# Editing a minibinder against a bacterial nuclease-family domain

A phenylalanine on one of the target's strands offers a broad aromatic ring for a binder to rest against. The target is a bacterial endonuclease/exonuclease/phosphatase domain-containing protein, and the design is a 74-residue minibinder. All structures and outcomes here are predicted by a model, and none comes from an experiment.

Target sequence: MWVGDFNVAPEPIDVHDPKRLRNHVDFHPGARAALEQIREWGFEDVFRLHHPDEPEQYTFWDYRVRDAVRRRLGWRVDHIWATEPLARKSTGAWIDVEARLTERPSDHTFLVAEFAL

Starting binder: QLSLIIMIANDDGREWPVPYKVDSDDPGEVRAALDRAEDKAEELRRSDGPEFRLRVVVSDSPDLDDLLATLVRQ

This is the structural model for those sequences.
């Protein structure tokens, strides 16, 4: 399992403005290509396993952008990647947006995954 | 700094925090924490039944230690 803040939004659906952000460090083609090479080693993106085509699913909103969460100006840069046997056991995954809205939170929120044991 | 909270839950909503806060930069630590959670689940199956879920929470929040302290009390 590879988890955490990868600092990379893997796909255009994972950023709020993929055309404008094309050369941003967290969406740069080179960084995305390096991430894809690691995925090809046999990792599954557990969140996208459960939410394959859902837009506006973000784990990070910049505090410098006014009202970014409500305005959906975010990025999916935190991930839970599992090898195929563990990924097949996943029963759910979700983003806890409420954690981002609590008193003095990180500019990231919680990413959760569940697996059958 | 990234933190993982690992919990075991059953369908009745009972949760057994496996109190492993790990740095996600070390895949060996993550694997070890998952192995400990599986061992705990096997122990619990003898008394509480076979249906358990592993819940993994990923966060870089500086407040995670407060959240973990609340959850570990179970």
């Amino acid at each position: 399992m590879w988890v955490g803040d990868f600092n990379v939004a893997p796909e255009p659906i994972d950023v709020h403005d993929p055309k404008r952000l094309r050369n941003h460090v967290d969406f740069h083609p080179g960084a995305r290509a390096a991430l894809e090479q690691i995925r090809e080693w046999g990792f599954e993106d557990v969140f996208r396993l459960h939410h394959p085509d859902e837009p506006e699913q973000y784990t990070f909103w910049d505090y410098r952008v006014r009202d970014a969460v409500r305005r959906r100006l975010g990025w999916r840069v935190d991930h839970i990647w599992a090898t195929e046997p563990l990924a097949r056991k996943s029963t759910g995954a979700w983003i806890d947006v409420e954690a981002r809205l609590t008193e003095r939170p990180s500019d990231h929120t919680f990413l959760v995954a569940e697996f059958a044991l | 700094q990234l933190s993982l909270i690992i919990m075991i839950a059953n369908d009745d909503g009972r949760e057994w925090p496996v109190p492993y806060k790990v740095d996600s930069d070390d895949p060996g630590e993550v694997r070890a924490a998952l192995d400990r959670a599986e061992d705990k689940a096997e122990e619990l199956r003898r008394s509480d039944g076979p249906e358990f879920r592993l819940r993994v929470v990923v966060s870089d929040s500086p407040d995670l230690d407060d959240l973990l302290a609340t959850l570990v009390r179970q």

That phenylalanine is target Phe110. Beside it, the binder's third strand pairs with the target through backbone hydrogen bonds to target Leu111, Ala113 and Phe115. Each round edits the running best binder, initially the starting design.

## 1. L34F/E38D/D63Y/L67I

Binder Leu34 rests on target Met1, Glu38 grazes target Leu117, Leu67 meets target Phe110, and Asp63 has no steady partner. What does editing all four do?

The variant ranks worse and is dropped. The model cannot place it confidently, so no contacts explain the loss.

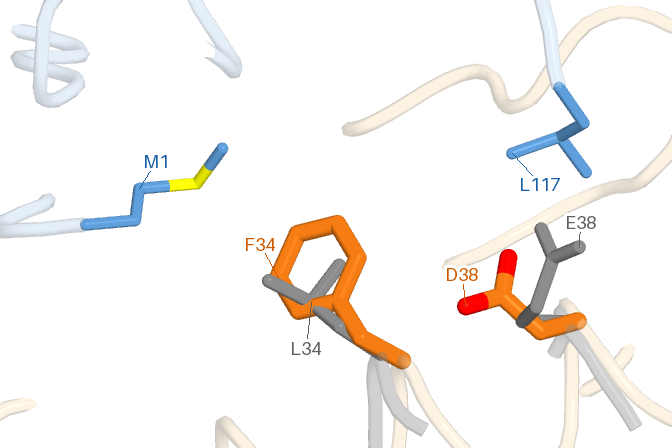
L34F/E38D near target Met1 and Leu117, with old side chains gray, new ones orange and target residues blue. The close-ups each come from a single predicted structure, whose polar contacts are dashed; the discussion ignores those that don't recur across predictions.

## 2. V30F/L54R/S59M/L67M

What follows from replacing binder Val30, on target Val3, Leu54, against target Phe115 and Leu117, and Ser59 and Leu67, both on target Phe110?

Predicted binding is greatly reduced, and no reliable pose emerges. One plausible cause is the charge of binder Arg54 beside two hydrophobic side chains.

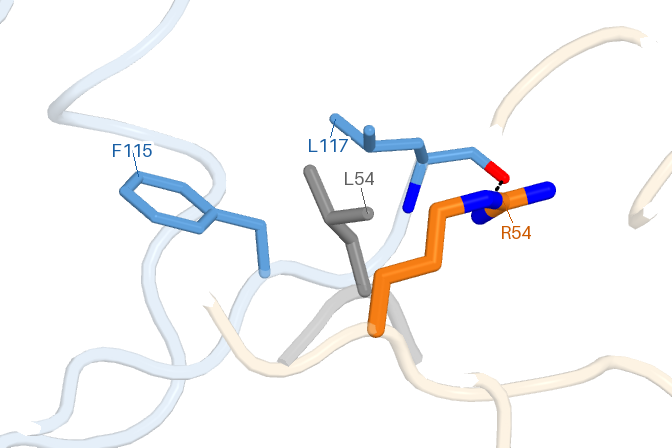
L54R beside target Phe115 and Leu117.

## 3. S24T/V57T/L67F

Binder Ser24 touches target Val3, Val57 lies on target Phe110 and Val112, and Leu67 shares that ring. How do two threonines and a phenylalanine compare?

Predicted binding is essentially unchanged, so the starting design stays. Each new residue keeps the same partners, Thr57 probably because it resembles valine in shape.

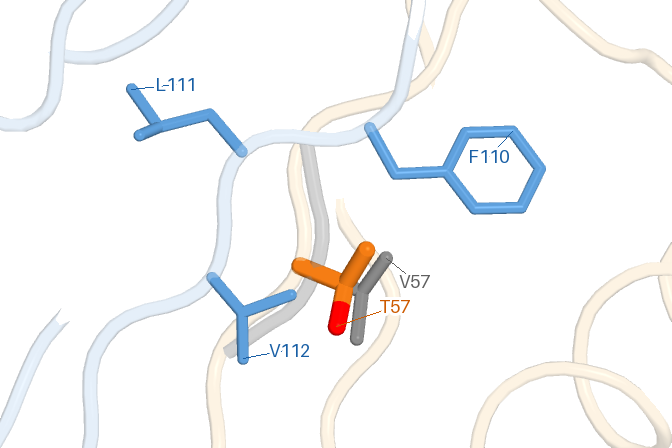
V57T with target Phe110, Leu111 and Val112.

## 4. F52Y/V56T/V57T/V58L

Binder Phe52 bonds to the backbone of target Leu117. Val56 touches target Phe115, Val57 target Phe110 and Val112, and Val58 target Gly4 and Ile80. What happens when all four change?

This design is far less likely to bind, by the model, and has no dependable pose. Since V57T was tolerated earlier, suspicion falls on the other edits, perhaps the hydroxyl of binder Thr56 in nonpolar surroundings.

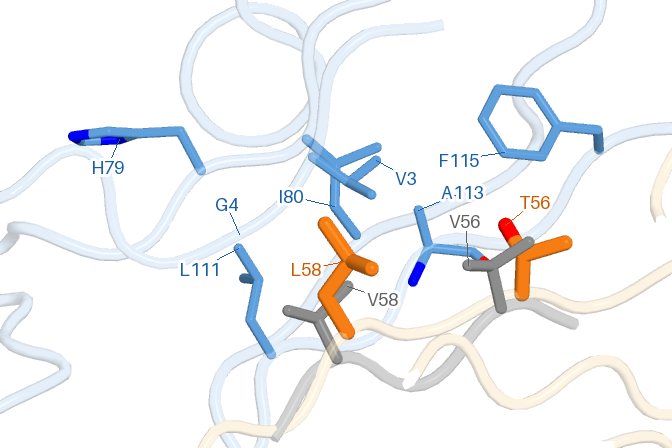
V58L/V56T laid onto the earlier design's pose, near target Ile80, Leu111 and Phe115.

## 5. F52Y/L54I/V56T/V57I

Binder Phe52, Leu54 and Val56 pair with the backbones of target Leu117, Phe115 and Ala113, while Val57 covers target Phe110 and Val112. How do similarly sized replacements fare?

They rank far worse, leaving the binder's placement uncertain. F52Y and V56T both recur from round 4, so either could be responsible.

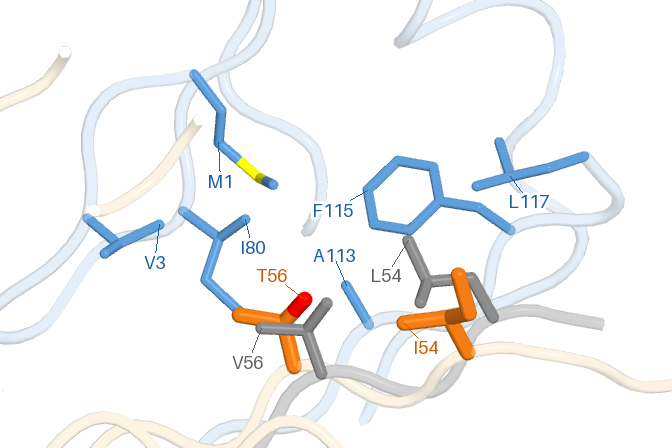
V56T/L54I near target Ala113, Phe115 and Leu117.

## 6. A41L/R53K/L54I/V58L

Binder Ala41 touches target Leu117, Arg53 forms a salt bridge with target Glu114, Leu54 meets target Phe115 and Leu117, and Val58 meets target Gly4 and Ile80. What is the net effect of editing them?

The design ranks about the same and is not kept. Binder Leu58 adds packing against target Leu111, and Leu41 still meets target Leu117. However, the salt bridge, binder Phe52's backbone bond and position 54's packing on target Phe115 disappear. Gains and losses may cancel.

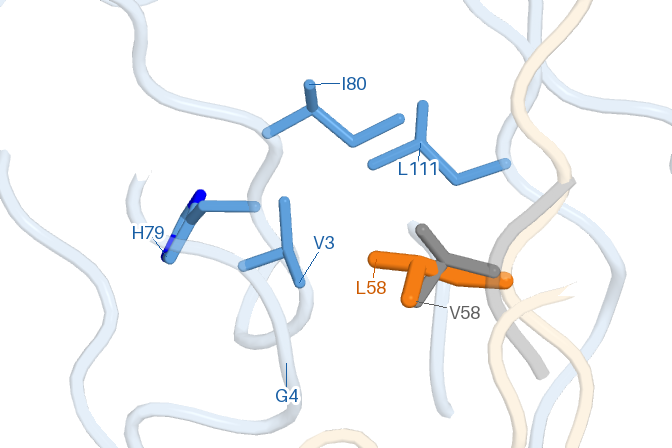
V58L among target Gly4, Ile80 and Leu111.

## 7. E38K/L54F

What if binder Glu38, just brushing target Leu117, reverses charge while Leu54, against target Phe115 and Leu117, becomes aromatic?

The variant is expected to be a weaker binder, with no trustworthy pose. A ring may be too bulky at 54, though the charge reversal could also matter.

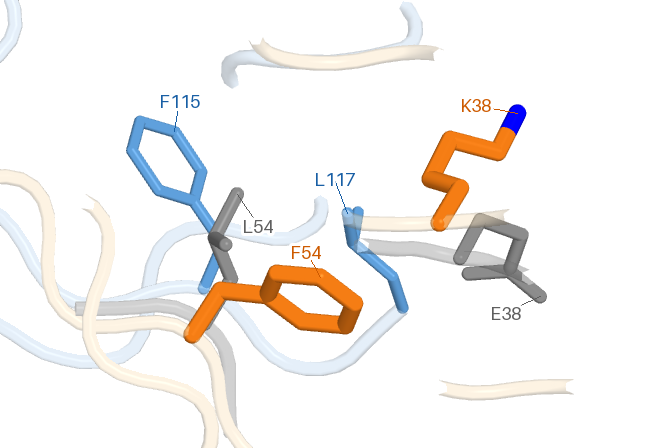
L54F/E38K beside target Phe115 and Leu117.

## 8. L2M/L54I/P62D/D63E

Binder Leu2 touches target Gly4, Leu54 meets target Phe115 and Leu117, and Pro62 and Asp63 lack steady partners. Where does this combination land?

Predicted binding is improved, and this becomes the running best. Binder Met2 also reaches target Asp5 and Asp78, while Glu63 bonds to the backbone of target Ser106 and lies against target Phe110. Longer reach at both positions probably helps. Binder Ile54 keeps its backbone bond and its packing on target Leu117, which gains binder Glu38 as a neighbor but loses Ala41 and Phe52.

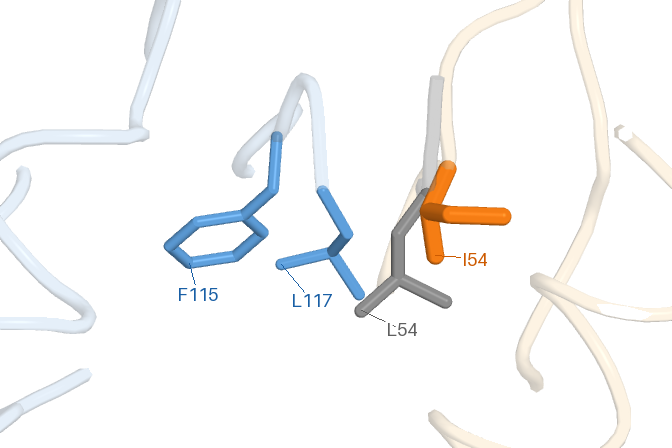
L54I with target Phe115 and Leu117.

## 9. P27L/K40E/R53K/D65R

Binder Arg53 leans on target Thr91 and pairs with target Glu114, Pro27 grazes target Met1, and Lys40 and Asp65 make no lasting contact. What do these swaps bring?

The design ranks worse. Binder Lys53 loses the salt bridge, as in round 6, suggesting that arginine's reach matters beyond its charge. Leu27 adds little, and binder Asp60 and Glu63 each lose some packing.

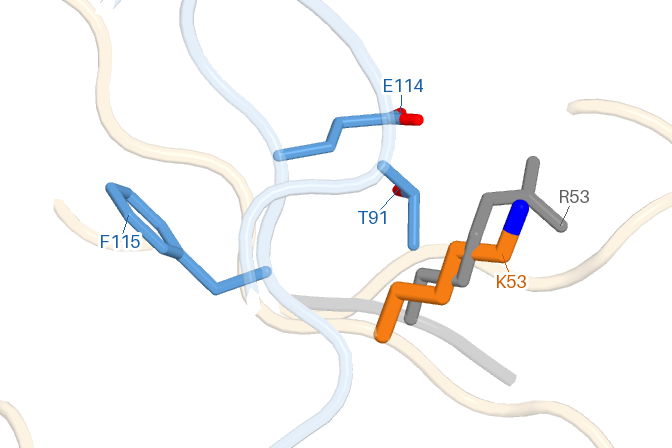
R53K near target Thr91, Glu114 and Phe115.

## 10. E43A/V56T/V58L

How does the binder respond to edits at Glu43, without a steady partner, Val56, on target Met1 and Phe115, and Val58, on target Ile80?

It is expected to be a much weaker binder, and the model settles on no pose. V58L was tolerated in round 6, whereas every V56T variant has fallen sharply, which points to a need for nonpolar contact at 56.

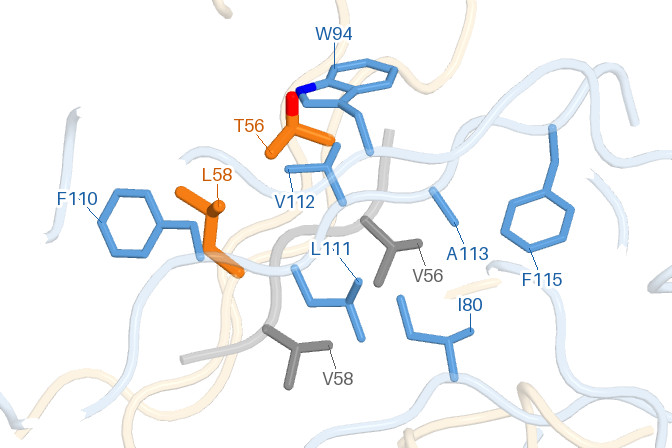
V58L/V56T laid onto the earlier design's pose, with target Ile80, Ala113 and Phe115.

## 11. M2H/R53E/R55V/V58D

Binder Met2 touches target Gly4, Asp5 and Asp78, Arg53 and Arg55 both pair with target Glu114, and Val58 meets target Ile80. What comes of changing all four?

Predicted binding is sharply reduced, with no credible pose. Likely causes include losing both salt bridges, setting an acid beside target Glu114, and pressing another against hydrophobic target Ile80.

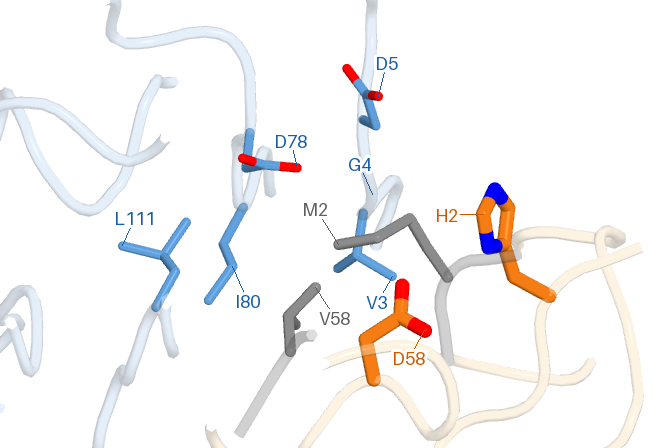
V58D/M2H laid onto the earlier design's pose, near target Gly4, Asp78 and Ile80.

## 12. R31N/S59G

Binder Arg31 has no steady contact, and Ser59 sits against target Phe110. What do smaller residues do here?

The design is more likely to bind, by the model, and becomes the running best. Binder Asn31 hydrogen-bonds to the backbone of target Met1, while Gly59 only skims target Thr109 and Phe110. The new bond may explain the gain, but neither edit is tested alone.

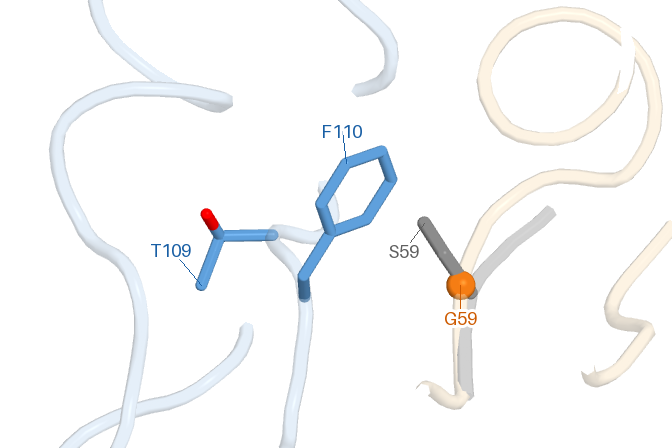
S59G beside target Thr109 and Phe110.

## 13. V30I/R45F/V57T/L64K

Binder Val30 touches target Met1, Arg45 grazes target Leu117, Val57 covers target Phe110 and Val112, and Leu64 also meets that ring. How does this set rank?

It ranks far worse, and the pose shifts. Binder Ile30 and Thr57 keep their partners, but Phe45 and Lys64 have none. Losing leucine's hydrophobic cover over target Phe110 plausibly contributes.

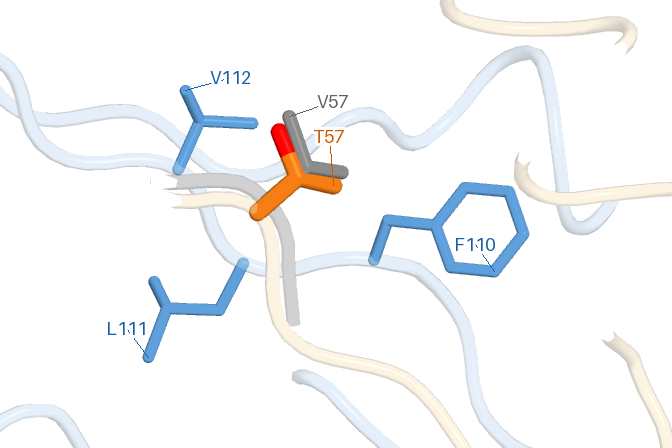
V57T against target Phe110, Leu111 and Val112.

## 14. E38L/V56K/E63W

What results from editing binder Glu38, on target Leu117, Val56, on target Met1 and Phe115, and Glu63, bonded to target Ser106?

By the model, the variant is far less likely to bind, and its pose is unresolved. Binder Lys56 would bring charge into a nonpolar patch, and Trp63 probably cannot reproduce glutamate's hydrogen bond.

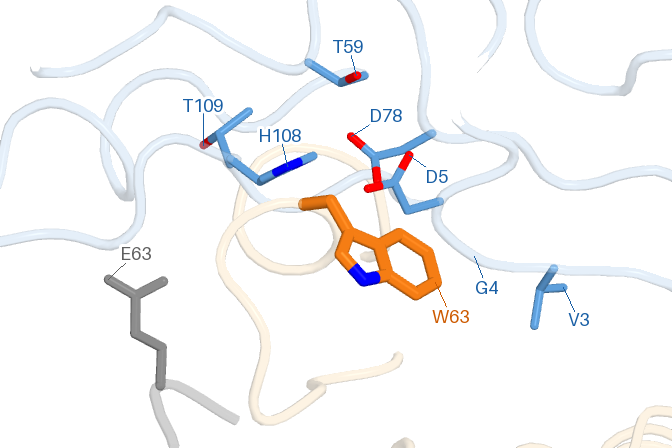
E63W laid onto the earlier design's pose, with target Asp78, His108 and Thr109.

## 15. D25M/R53I/I54N/L64M

Binder Asp25 brushes target Val3, Arg53 pairs with target Glu114, Ile54 meets target Leu117, and Leu64 meets target Phe110. What does this redistribution of polarity do?

Predicted binding is reduced. Binder Met25 settles on target Val3 and Met64 stays on target Phe110. Ile53 touches target Glu114 and Ala116 without a salt bridge, and Asn54 keeps its backbone bond but loses target Leu117. Those losses seem to outweigh the added packing.

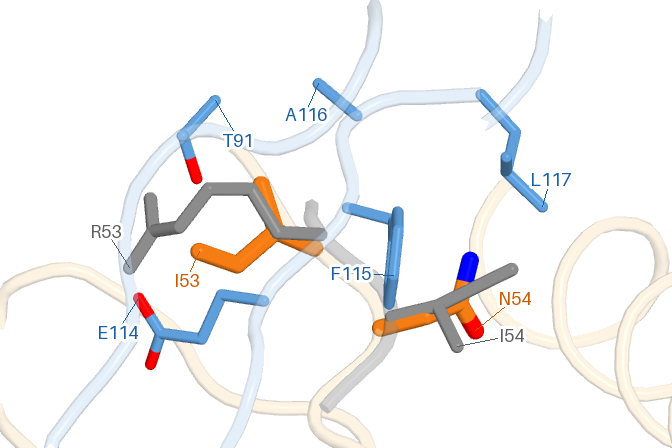
R53I/I54N near target Glu114, Phe115 and Leu117.

## 16. F52Y/V58L/V72L

Binder Val58 now touches target Val3 and Ile80, while Phe52 and Val72 have no steady partners. What does slightly enlarging each do?

The design ranks better and becomes the running best. Binder Leu58 contacts target Gly4, Asp78, Ile80 and Leu111 with its backbone bond intact, and Met2 regains target Asp78. Fuller packing is the likely reason, although V58L is never isolated and brought no net gain with its earlier companions.

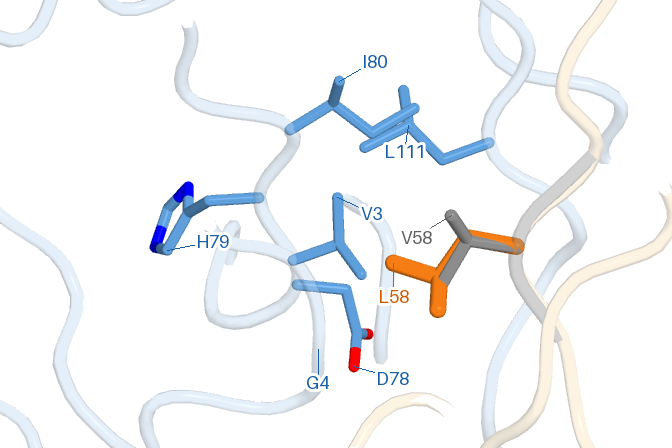
V58L among target Gly4, Asp78, Ile80 and Leu111.

## 17. L34Y/L67M

What changes when binder Leu34, on target Met1, and Leu67, at the fringe of target Phe110, are replaced?

Predicted binding is about the same, and the edits are not kept. Binder Tyr34 adds target Leu86 and Phe115, while Met67 stays peripheral. Binder Glu38 forms a salt bridge with target Lys89, leaving target Leu117 to binder Ala41. These extra contacts bring no evident benefit.

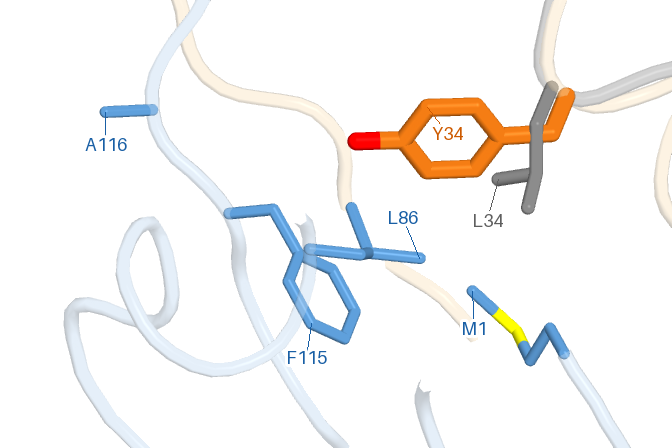
L34Y with target Met1, Leu86 and Phe115.

## 18. L4F/E51P/D66P

Binder Leu4 rests on target Val3, while Glu51, in a loop, and Asp66, in the second helix, lack steady contacts. How do a ring and two prolines fare?

The variant is expected to be a weaker binder. Binder Phe4 still meets target Val3, so the contacts do not explain the drop. Proline, lacking a backbone amide hydrogen, may disturb the helix at 66.

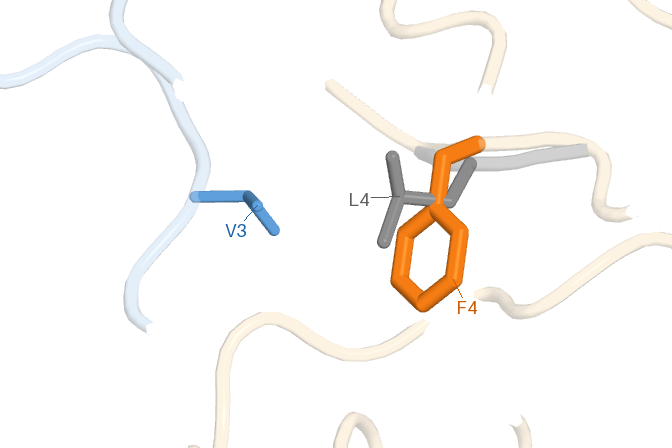
L4F beside target Val3.

## What this target wants

The overall best is the design from round 16. It carries L2M/R31N/F52Y/L54I/V58L/S59G/P62D/D63E/V72L and ranks far better than the start.

Final binder: QMSLIIMIANDDGREWPVPYKVDSDDPGEVNAALDRAEDKAEELRRSDGPEYRIRVVLGDSDELDDLLATLLRQ

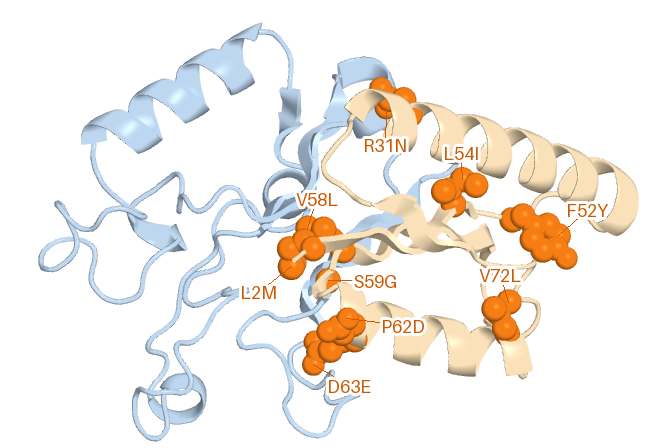
The whole final complex, with the target pale blue, the binder pale orange and side chains that differ from the start as orange spheres.

The predictions favor a binder strand whose positions 54, 56 and 58 pair with the backbones of target Phe115, Ala113 and Leu111 and carry aliphatic side chains: isoleucine or leucine at 54, valine at 56 and, in the best design, leucine at 58. They also favor arginines at 53 and 55 facing target Glu114, and hydrophobic cover for target Phe110 from binder Val57 and Leu64. Around this core, binder Met2 reaches target Asp78 and His108, while Asn31 and Glu63 hydrogen-bond to the backbones of target Met1 and Ser106.

Because the edits come in groups, these preferences are inferences. The predictions argue against polar or charged residues at binder positions 54 and 56, a ring at 54, charge at 58 or 64, giving up Arg53, and proline within the second helix.